The target is the molybdopterin synthase sulfur carrier subunit from Betaproteobacteria.

Target sequence: MLHILYFGHLVDALGTASEDFELPQTQTTVAGLCAILAERGAVWHEALIGNKSLKITVNKQFVDTDNLLKDGDEVAFVAFMVG

Starting antibody Fv (heavy chain H: and light chain L:, each numbered sequentially; target residues carry no prefix): VH: DVQLQESGPSLVKPSQTLSLTCSVTGDSITNRSWSWIRKFPGNRLEYMGYVYSDGDTNYNPSLKSRISITRDTSKNQYYLDLNSVTTEDTATYYCANLFSGYWGQGTLVTVSA VL: DIVLTQSPATLSVTPGNSVSLSCRASQSVSVVLHWYQQKSHESPRLLIKYASTLESGIPSRFRGRGRGTRFRLSINSVETEDFGMYFCQQSFTPLFTFGGGTKLEIK

In silico complex, binder last:
């Protein structure tokens, strides 16, 4: 079970500020999480895959997308305005 | 700019421990996850393992009994120890951050009697 | 483990012609598949992330596409500097894995 937080313009764009998320299989990376969430729709894909200004923390540390996710992790997505 | 450099012996005898150092400049090693990858003769690439920004590790199961990846944050270095090597461990060894595309230049390690 | 199978193993091409390289995953990796180029005596160079996103400084003649289990790397009008090895790599789930590579060589 991950605890996911959305900050900035992501709250309005995605319609939520947080969620508890269970990965559908064994451990995955931050990139894998972004790809799974992006399958929800075009807005999710643009926000999490297409946004090169996206910043991501795991347990309050900024990480790159190779970082492995563990059960109980807090994942935060922070988006800058695109354009 | 992040730069990585491997260092260590180029020749190791069978049954010994292969020990390599990756020196990182341009960022703190605690800000990223770091890996060791090796390239065998014949161009096959193999992921060996990862050390995460929090210090936890993840190893290739085929190496799990022999591999250790550690770091020294005061020196901004991380390390590979591979125990009980055989000639099949002869390869070019790279330190890398895979997703960002930062790689060292690689070091050839030959395991030979 | 997710096995990445690249085909063909070797691709001979005359400069100026276009080519396409294939990577097939044994199970879905969504779009978390990346492409590397490696020339002789050089370290691997990241070309494309997330199946289709061109890395900074990579010429626009390189294009990636695909999702799930089927991926392709295309090179329009191959130049002499493009010859070398090409690898796909997945980081969707551990163990991270590489394809066996495609050698692009002059015809």
């Amino acid at each position: 079970m991950l605890h996911i937080l959305y900050f900035g313009h992501l709250v309005d764009a995605l319609g939520t500020a947080s969620e508890d998320f269970e990965l559908p299989q064994t451990q995955t990376t931050v990139a894998g999480l972004c790809a799974i969430l992006a399958e929800r729709g075009a807005v999710w894909h643009e926000a999490l895959i297409g946004n090169k200004s996206l910043k991501i923390t795991v347990n309050k540390q900024f990480v790159d997308t190779d970082n492995l996710l563990k059960d109980g992790d807090e994942v935060a997505f922070v988006a800058f305005m695109v354009g | 700019d992040v730069q990585l450099q491997e260092s260590g012996p180029s020749l190791v005898k069978p049954s010994q421990t292969l020990s390599l150092t990756c020196s990182v400049t341009g960022d703190s090693i605690t800000n990223r996850s770091w890996s060791w990858i090796r390239k065998f003769p014949g161009n096959r690439l193999e992921y060996m393992g990862y050390v995460y920004s929090d210090g936890d590790t993840n190893y290739n199961p085929s190496l799990k009994s022999r591999i250790s990846i550690t770091r020294d944050t005061s020196k901004n270095q991380y390390y590979l120890d591979l125990n009980s090597v055989t000639t099949e461990d002869t390869a070019t060894y790279y330190c890398a951050n895979l997703f960002s595309g930062y790689w060292g230049q690689g070091t050839l390690v030959t395991v030979s009697a | 483990d997710i096995v990445l199978t690249q085909s063909p193993a070797t691709l001979s091409v005359t400069p100026g012609n276009s080519v396409s390289l294939s990577c097939r995953a044994s199970q879905s990796v969504s779009v978390v598949l990346h492409w590397y180029q490696q020339k002789s005596h050089e370290s691997p160079r990241l070309l494309i992330k997330y199946a289709s996103t061109l890395e900074s400084g990579i010429p626009s003649r390189f294009r990636g596409r695909g999702r799930g289990t089927r991926f392709r790397l295309s090179i329009n009008s191959v130049e002499t500097e493009d010859f070398g090895m090409y690898f796909c790599q997945q980081s969707f789930t551990p163990l991270f894995t590489f394809g066996g590579g495609t050698k692009l060589e002059i015809k």

Every structure and binding outcome here comes from computation, not experiment.

## Step 1: CDR-H2

What does H:Ser53Thr + H:Asp56Phe do, when the serine only grazes Val63 and the aspartate has no steady target contact?

Prediction: The modelled interaction is essentially unchanged, so the starting sequence remains the working design. The threonine brushes Gln61, Phe62 and Val63, while the phenylalanine finds no lasting partner. Both seem too peripheral to matter much.

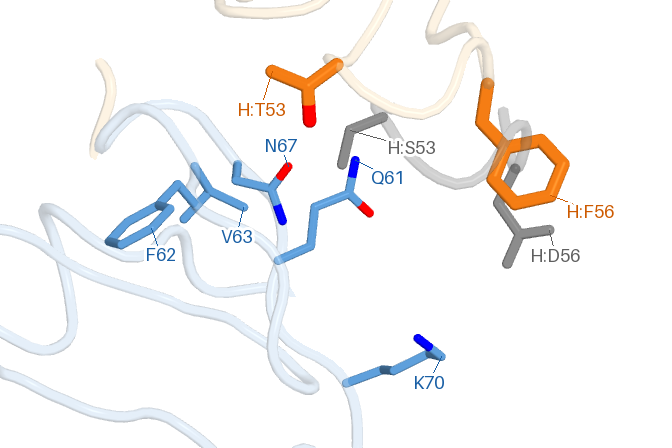
H:Ser53Thr + H:Asp56Phe near Gln61, Phe62 and Val63, with old side chains gray, new ones orange and target residues blue. These views use one predicted model apiece and draw its polar contacts as dashes; only those that persist from model to model count as bonds in the text.

## Step 2: CDR-L1

L:Val31 rests against helical Ala35. How does L:Val31Leu fare?

Prediction: The modelled interaction gets stronger, and the edit is kept. Leucine lightly touches Ala35, His45 and Ile49, and H:Phe99 gains packing against Asp64. Longer hydrophobic reach may suit this surface, though such light contacts explain little.

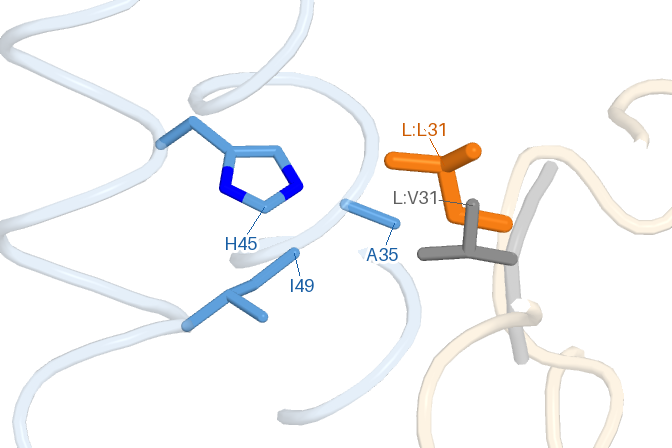
L:Val31Leu beside Ala35, His45 and Ile49.

## Step 3: CDR-H3 and CDR-L3

H:Leu98 skims Asp66. L:Phe92 lies against Gln25, Thr28, Gly32 and Ile36, and its backbone hydrogen-bonds to Thr29. What follows from H:Leu98Tyr + L:Phe92Gln?

Prediction: The pair is expected to hurt badly and is dropped. No reliable binding pose emerges. Tyrosine might crowd the Asp66 loop, or polar glutamine might forfeit hydrophobic packing; their effects cannot be separated.

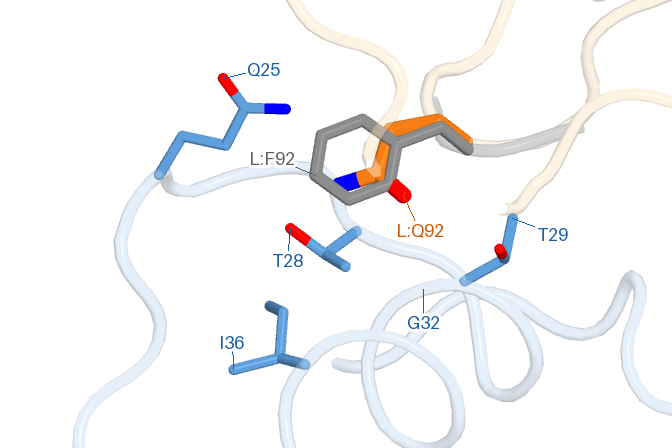
L:Phe92Gln laid onto the working design's pose, with Gln25, Thr28, Thr29, Gly32 and Ile36.

## Step 4: CDR-H3 and CDR-L3

What about H:Phe99Ala + L:Phe96Tyr? The heavy-chain ring contacts Asp64 and Thr65, the light-chain ring Thr29 and Asp66.

Prediction: Together they are expected to help, and both join the working design. Alanine still touches Asp64, and its backbone hydrogen-bonds to Asp66. Tyrosine keeps Thr29 and bonds to the Asp66 backbone. This acidic loop may prefer polar partners to greasy rings, though neither edit is tested alone.

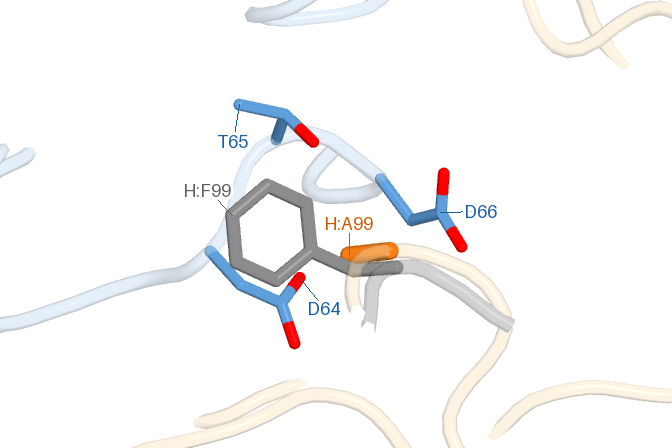
H:Phe99Ala with Asp64, Thr65 and Asp66.

## Step 5: CDR-L1

L:Val32 sits against helical Ala31. What happens with L:Val32Ala?

Prediction: A stronger modelled interaction carries this edit forward. Alanine only brushes Ala31 and Ala35, but L:Ser30 and L:Tyr50 now pack against Ala35, and L:Ser30 bonds to its backbone. The smaller side chain probably lets the helix settle closer, outweighing the hydrogen bonds lost from L:Thr93 and L:Tyr96.

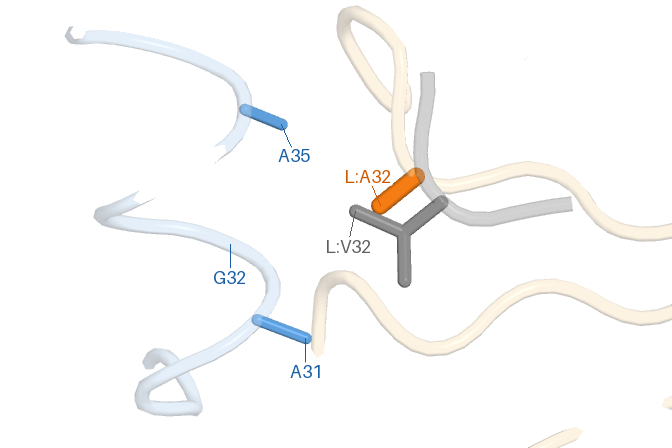
L:Val32Ala facing Ala31, Gly32 and Ala35.

## Step 6: CDR-H1

H:Ser33 hydrogen-bonds to Asp64 through both backbone and side chain. What is the effect of H:Ser33Asn?

Prediction: Modelled binding holds level, and serine stays. Asparagine preserves both bonds, adds one to Asn67 and packs against Asp64 and Asp66. These extra contacts bring no evident benefit.

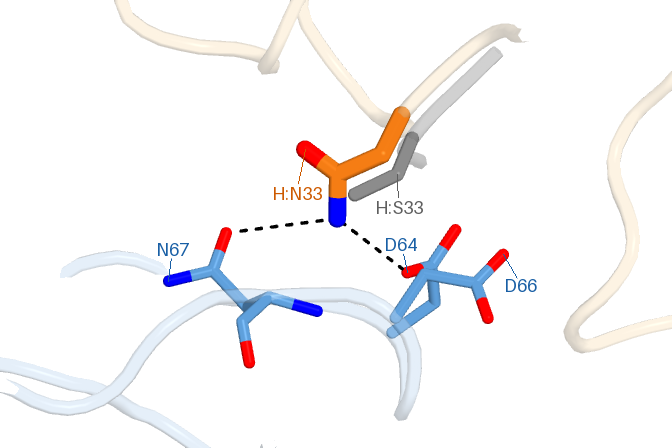
H:Ser33Asn with Asp64, Asp66 and Asn67.

## Step 7: CDR-H2 and CDR-L3

H:Asn58 grazes Leu68, as L:Thr93 does Gln27 and Thr29. How does H:Asn58Ser + L:Thr93Ile compare?

Prediction: Little difference is expected, and neither is kept. Serine has no steady contact, and isoleucine skims Gln25, Gln27 and Thr29. L:Leu31 gains Ala38, while one L:Phe92 backbone bond shifts from Thr29 to Thr28. The edits apparently just trade weak contacts.

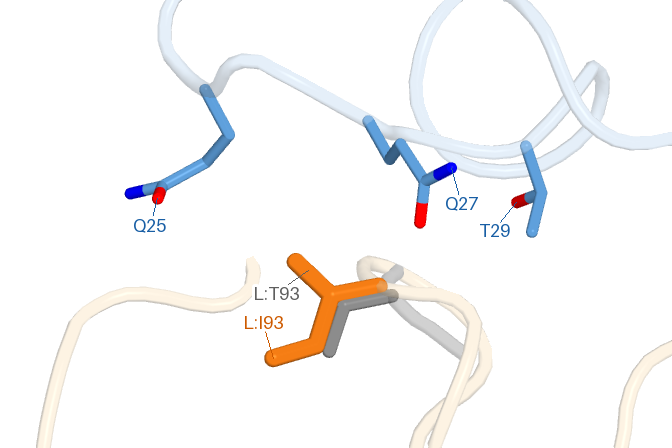
L:Thr93Ile near Gln25, Gln27 and Thr29.

## Step 8: CDR-H1 and CDR-L3

What comes of H:Asn31Asp + L:Thr93Pro, given that the asparagine packs against Phe62 and the threonine lightly touches Gln27 and Thr29?

Prediction: The modelled interaction gets much weaker, with no dependable pose, and the pair is discarded. Proline could distort the backbone beside L:Phe92, or aspartate could be repelled by the acidic loop nearby. Either or both may be responsible.

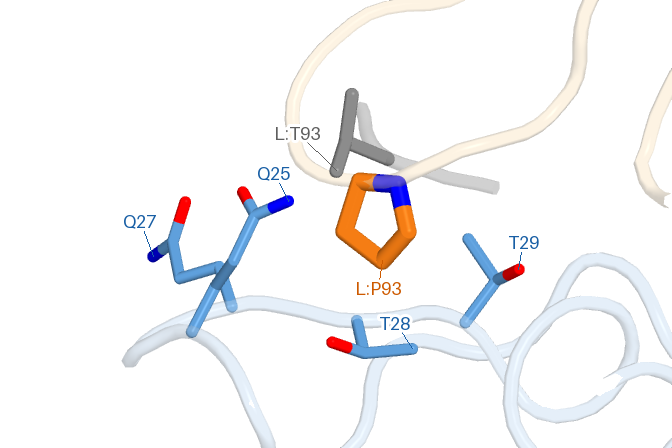
L:Thr93Pro laid onto the working design's pose, with Gln25, Gln27, Thr28 and Thr29.

## Step 9: CDR-H1 and CDR-H2

H:Ser33 bonds to Asp64, and H:Tyr50 leans on Asp66. Where does H:Ser33Glu + H:Tyr50Met lead?

Prediction: Modelled binding stays about the same, as does the working design. Methionine retains Asp66. Glutamate bonds to the backbones of Asp64 and Asp66 but sits near their negative charges. H:Asn97 loses its bond to Asp64, while H:Arg32 gains a salt bridge there, so gains and costs may cancel.

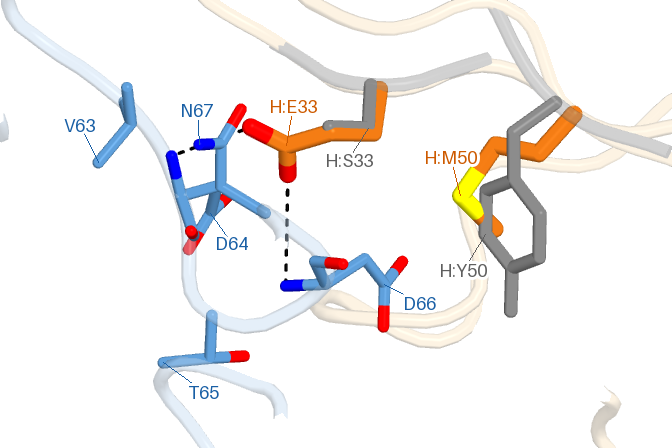
H:Ser33Glu + H:Tyr50Met along the loop from Val63 to Asn67.

## Step 10: CDR-H2 and CDR-H3

H:Asp54 just reaches Gln61, and H:Leu98 bonds to Asp66 through its backbone. What does H:Asp54Ser + H:Leu98Gly bring?

Prediction: The modelled interaction strengthens, and both are adopted. Serine has no steady contact, while glycine keeps the backbone bond. H:Tyr50 loses Asp66, but L:Leu31 gains Ala38, L:Phe92 gains Pro24 and L:Thr93 bonds to Gln25. Shedding bulk or negative charge may let the binder seat better.

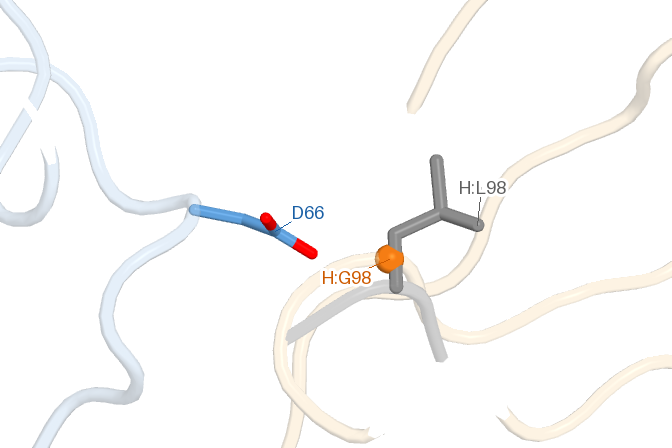
H:Leu98Gly beside Asp66.

## Step 11: CDR-H1 and CDR-L3

H:Ser33 bonds to Asp64 and touches Asp66; L:Thr93 now bonds to Gln25 and the Gln27 backbone. How does H:Ser33Tyr + L:Thr93Gln turn out?

Prediction: This combination is expected to hurt greatly and is set aside. Tyrosine contacts Asp66 and bonds to Asn67 but abandons Asp64, and glutamine loses both threonine bonds. H:Gly98 also loses its bond to Asp66. The ring may displace the acidic loop, though blame could be shared.

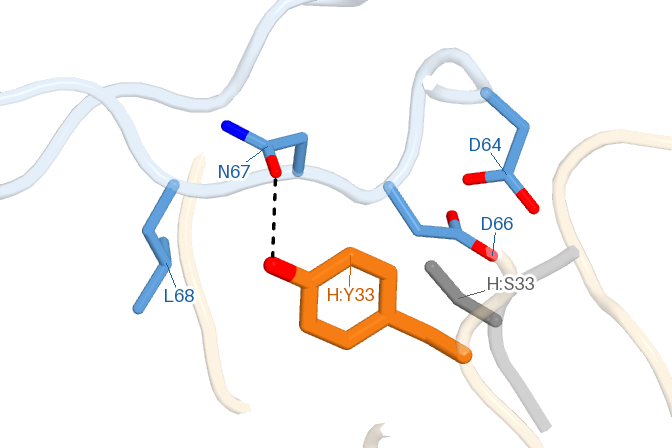
H:Ser33Tyr with Asp64, Asp66, Asn67 and Leu68.

## Step 12: CDR-L3

L:Pro94 packs against Gln27 and Leu68. What does L:Pro94Asp do?

Prediction: No real change in binding is expected, so proline remains. Aspartate keeps both contacts and, having the backbone NH that proline lacks, bonds to the Gln27 backbone. L:Thr93 loses its two hydrogen bonds, plausibly offsetting that gain.

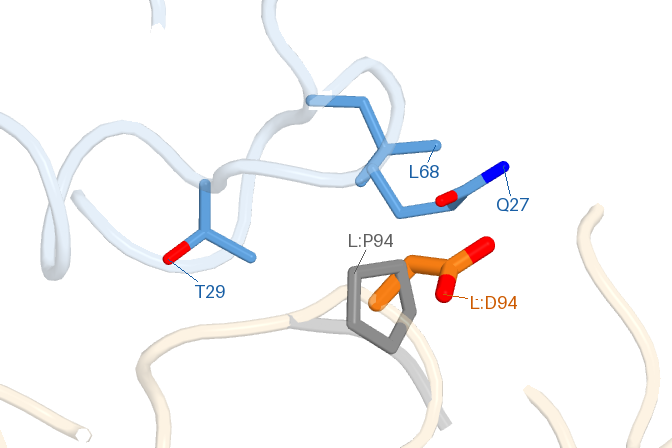
L:Pro94Asp with Gln27, Thr29 and Leu68.

## Step 13: CDR-L3

L:Phe92 contacts Pro24, Gln25, Gly32 and Ile36 and bonds to Thr29, while L:Thr93 bonds to Gln25 and Gln27. What results from L:Phe92Leu + L:Thr93Ser?

Prediction: The modelled interaction is comparable, and the pair is not adopted. Leucine packs only against Gly32, but both positions keep their hydrogen bonds and L:Ser30 picks up Ile36. Those bonds may matter more than the ring.

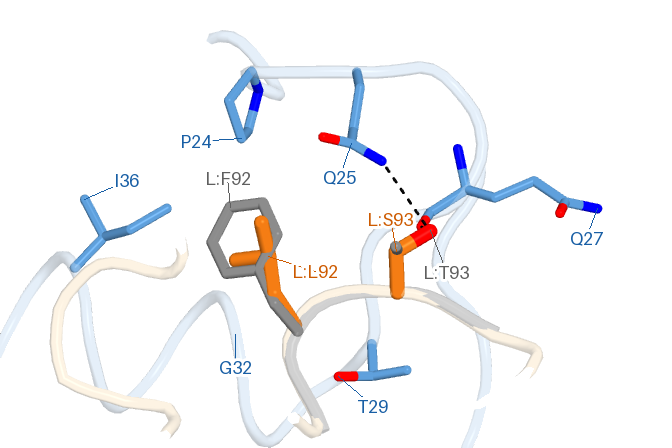
L:Phe92Leu + L:Thr93Ser with Pro24, Gln25, Gln27, Thr29, Gly32 and Ile36.

## Step 14: CDR-H1

With H:Ser33 bonded to Asp64 and touching Asp66, how does H:Ser33Arg fare?

Prediction: Modelled binding weakens sharply, so serine is retained. Arginine forms a salt bridge with Asp66, but the Asp64 bonds vanish, along with the H:Gly98 bond to Asp66 and H:Tyr52 packing against Asn67. Holding Asp64 seems to outweigh charge: the tolerated asparagine and glutamate variants bond to it, whereas tyrosine and arginine do not.

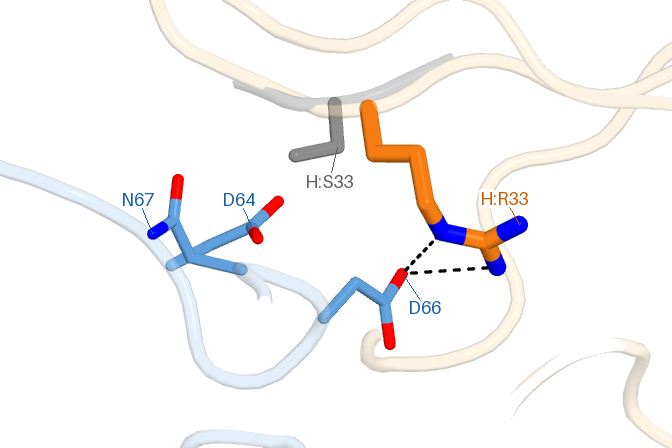
H:Ser33Arg with Asp64, Asp66 and Asn67.

## Step 15: CDR-L1

L:Leu31 now lies across Ala35, Ala38 and Glu39. What happens with L:Leu31Asn?

Prediction: The edit is expected to hurt severely and is rejected. Asparagine packs only against Ala35. L:Thr53 gains a bond to His45, while L:Thr93 loses its bond to Gln25. This alanine-rich helix face probably favors a nonpolar partner, with leucine reaching farther than valine.

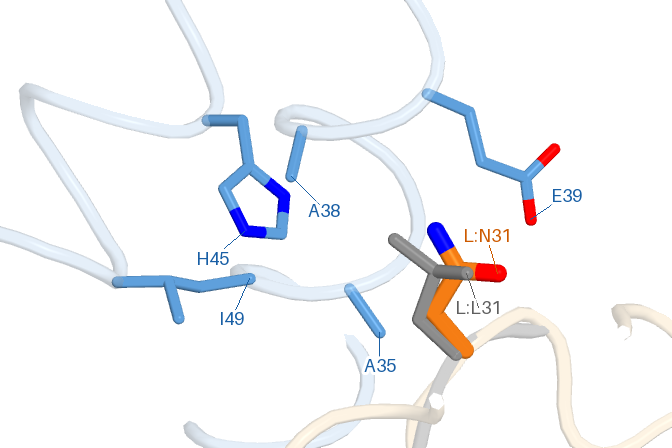
L:Leu31Asn with Ala35, Ala38, Glu39, His45 and Ile49.

## What the target wants

The best design comes from step 10 and is predicted to bind far better than the start. It carries H:Asp54Ser + H:Leu98Gly + H:Phe99Ala + L:Val31Leu + L:Val32Ala + L:Phe96Tyr.

Final sequence: VH: DVQLQESGPSLVKPSQTLSLTCSVTGDSITNRSWSWIRKFPGNRLEYMGYVYSSGDTNYNPSLKSRISITRDTSKNQYYLDLNSVTTEDTATYYCANGASGYWGQGTLVTVSA VL: DIVLTQSPATLSVTPGNSVSLSCRASQSVSLALHWYQQKSHESPRLLIKYASTLESGIPSRFRGRGRGTRFRLSINSVETEDFGMYFCQQSFTPLYTFGGGTKLEIK

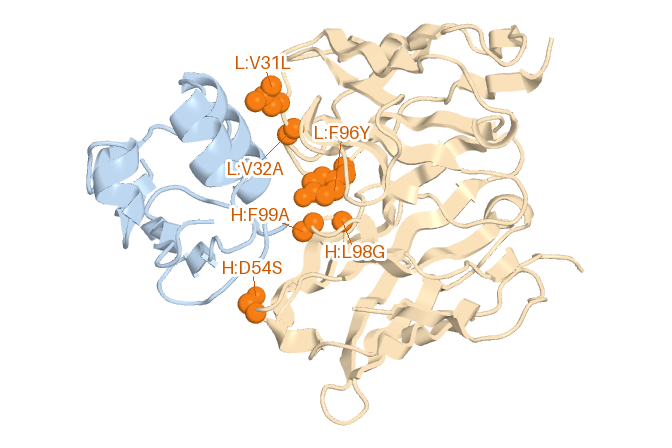
The whole final complex, target pale blue and binder pale orange, with side chains that differ from the start as orange spheres.

Along the Asp64–Leu68 loop, the predictions favor close hydrogen bonding. Compact, polar H:Ser33 and H:Asn97 hold Asp64, small H:Gly98 and H:Ala99 offer their backbones to Asp66, and L:Tyr96 adds a hydroxyl. H:Tyr52 covers Asn67 and Leu68.

On the helical face, they favor hydrophobic L:Leu31 beside small L:Ala32, with L:Tyr50 packing alongside and L:Ser30 and L:Arg67 engaging Glu39. Thr29 takes backbone bonds from L:Ser91 and L:Phe92, where leucine also serves when paired with L:Ser93.

The clearest predicted liabilities are arginine at H:33, despite the acidic surroundings, and asparagine at L:31. Tyrosine at H:33 or H:98, aspartate at H:31, glutamine at L:92, and proline or glutamine at L:93 also merit caution, though each appears only within an unfavorable pair.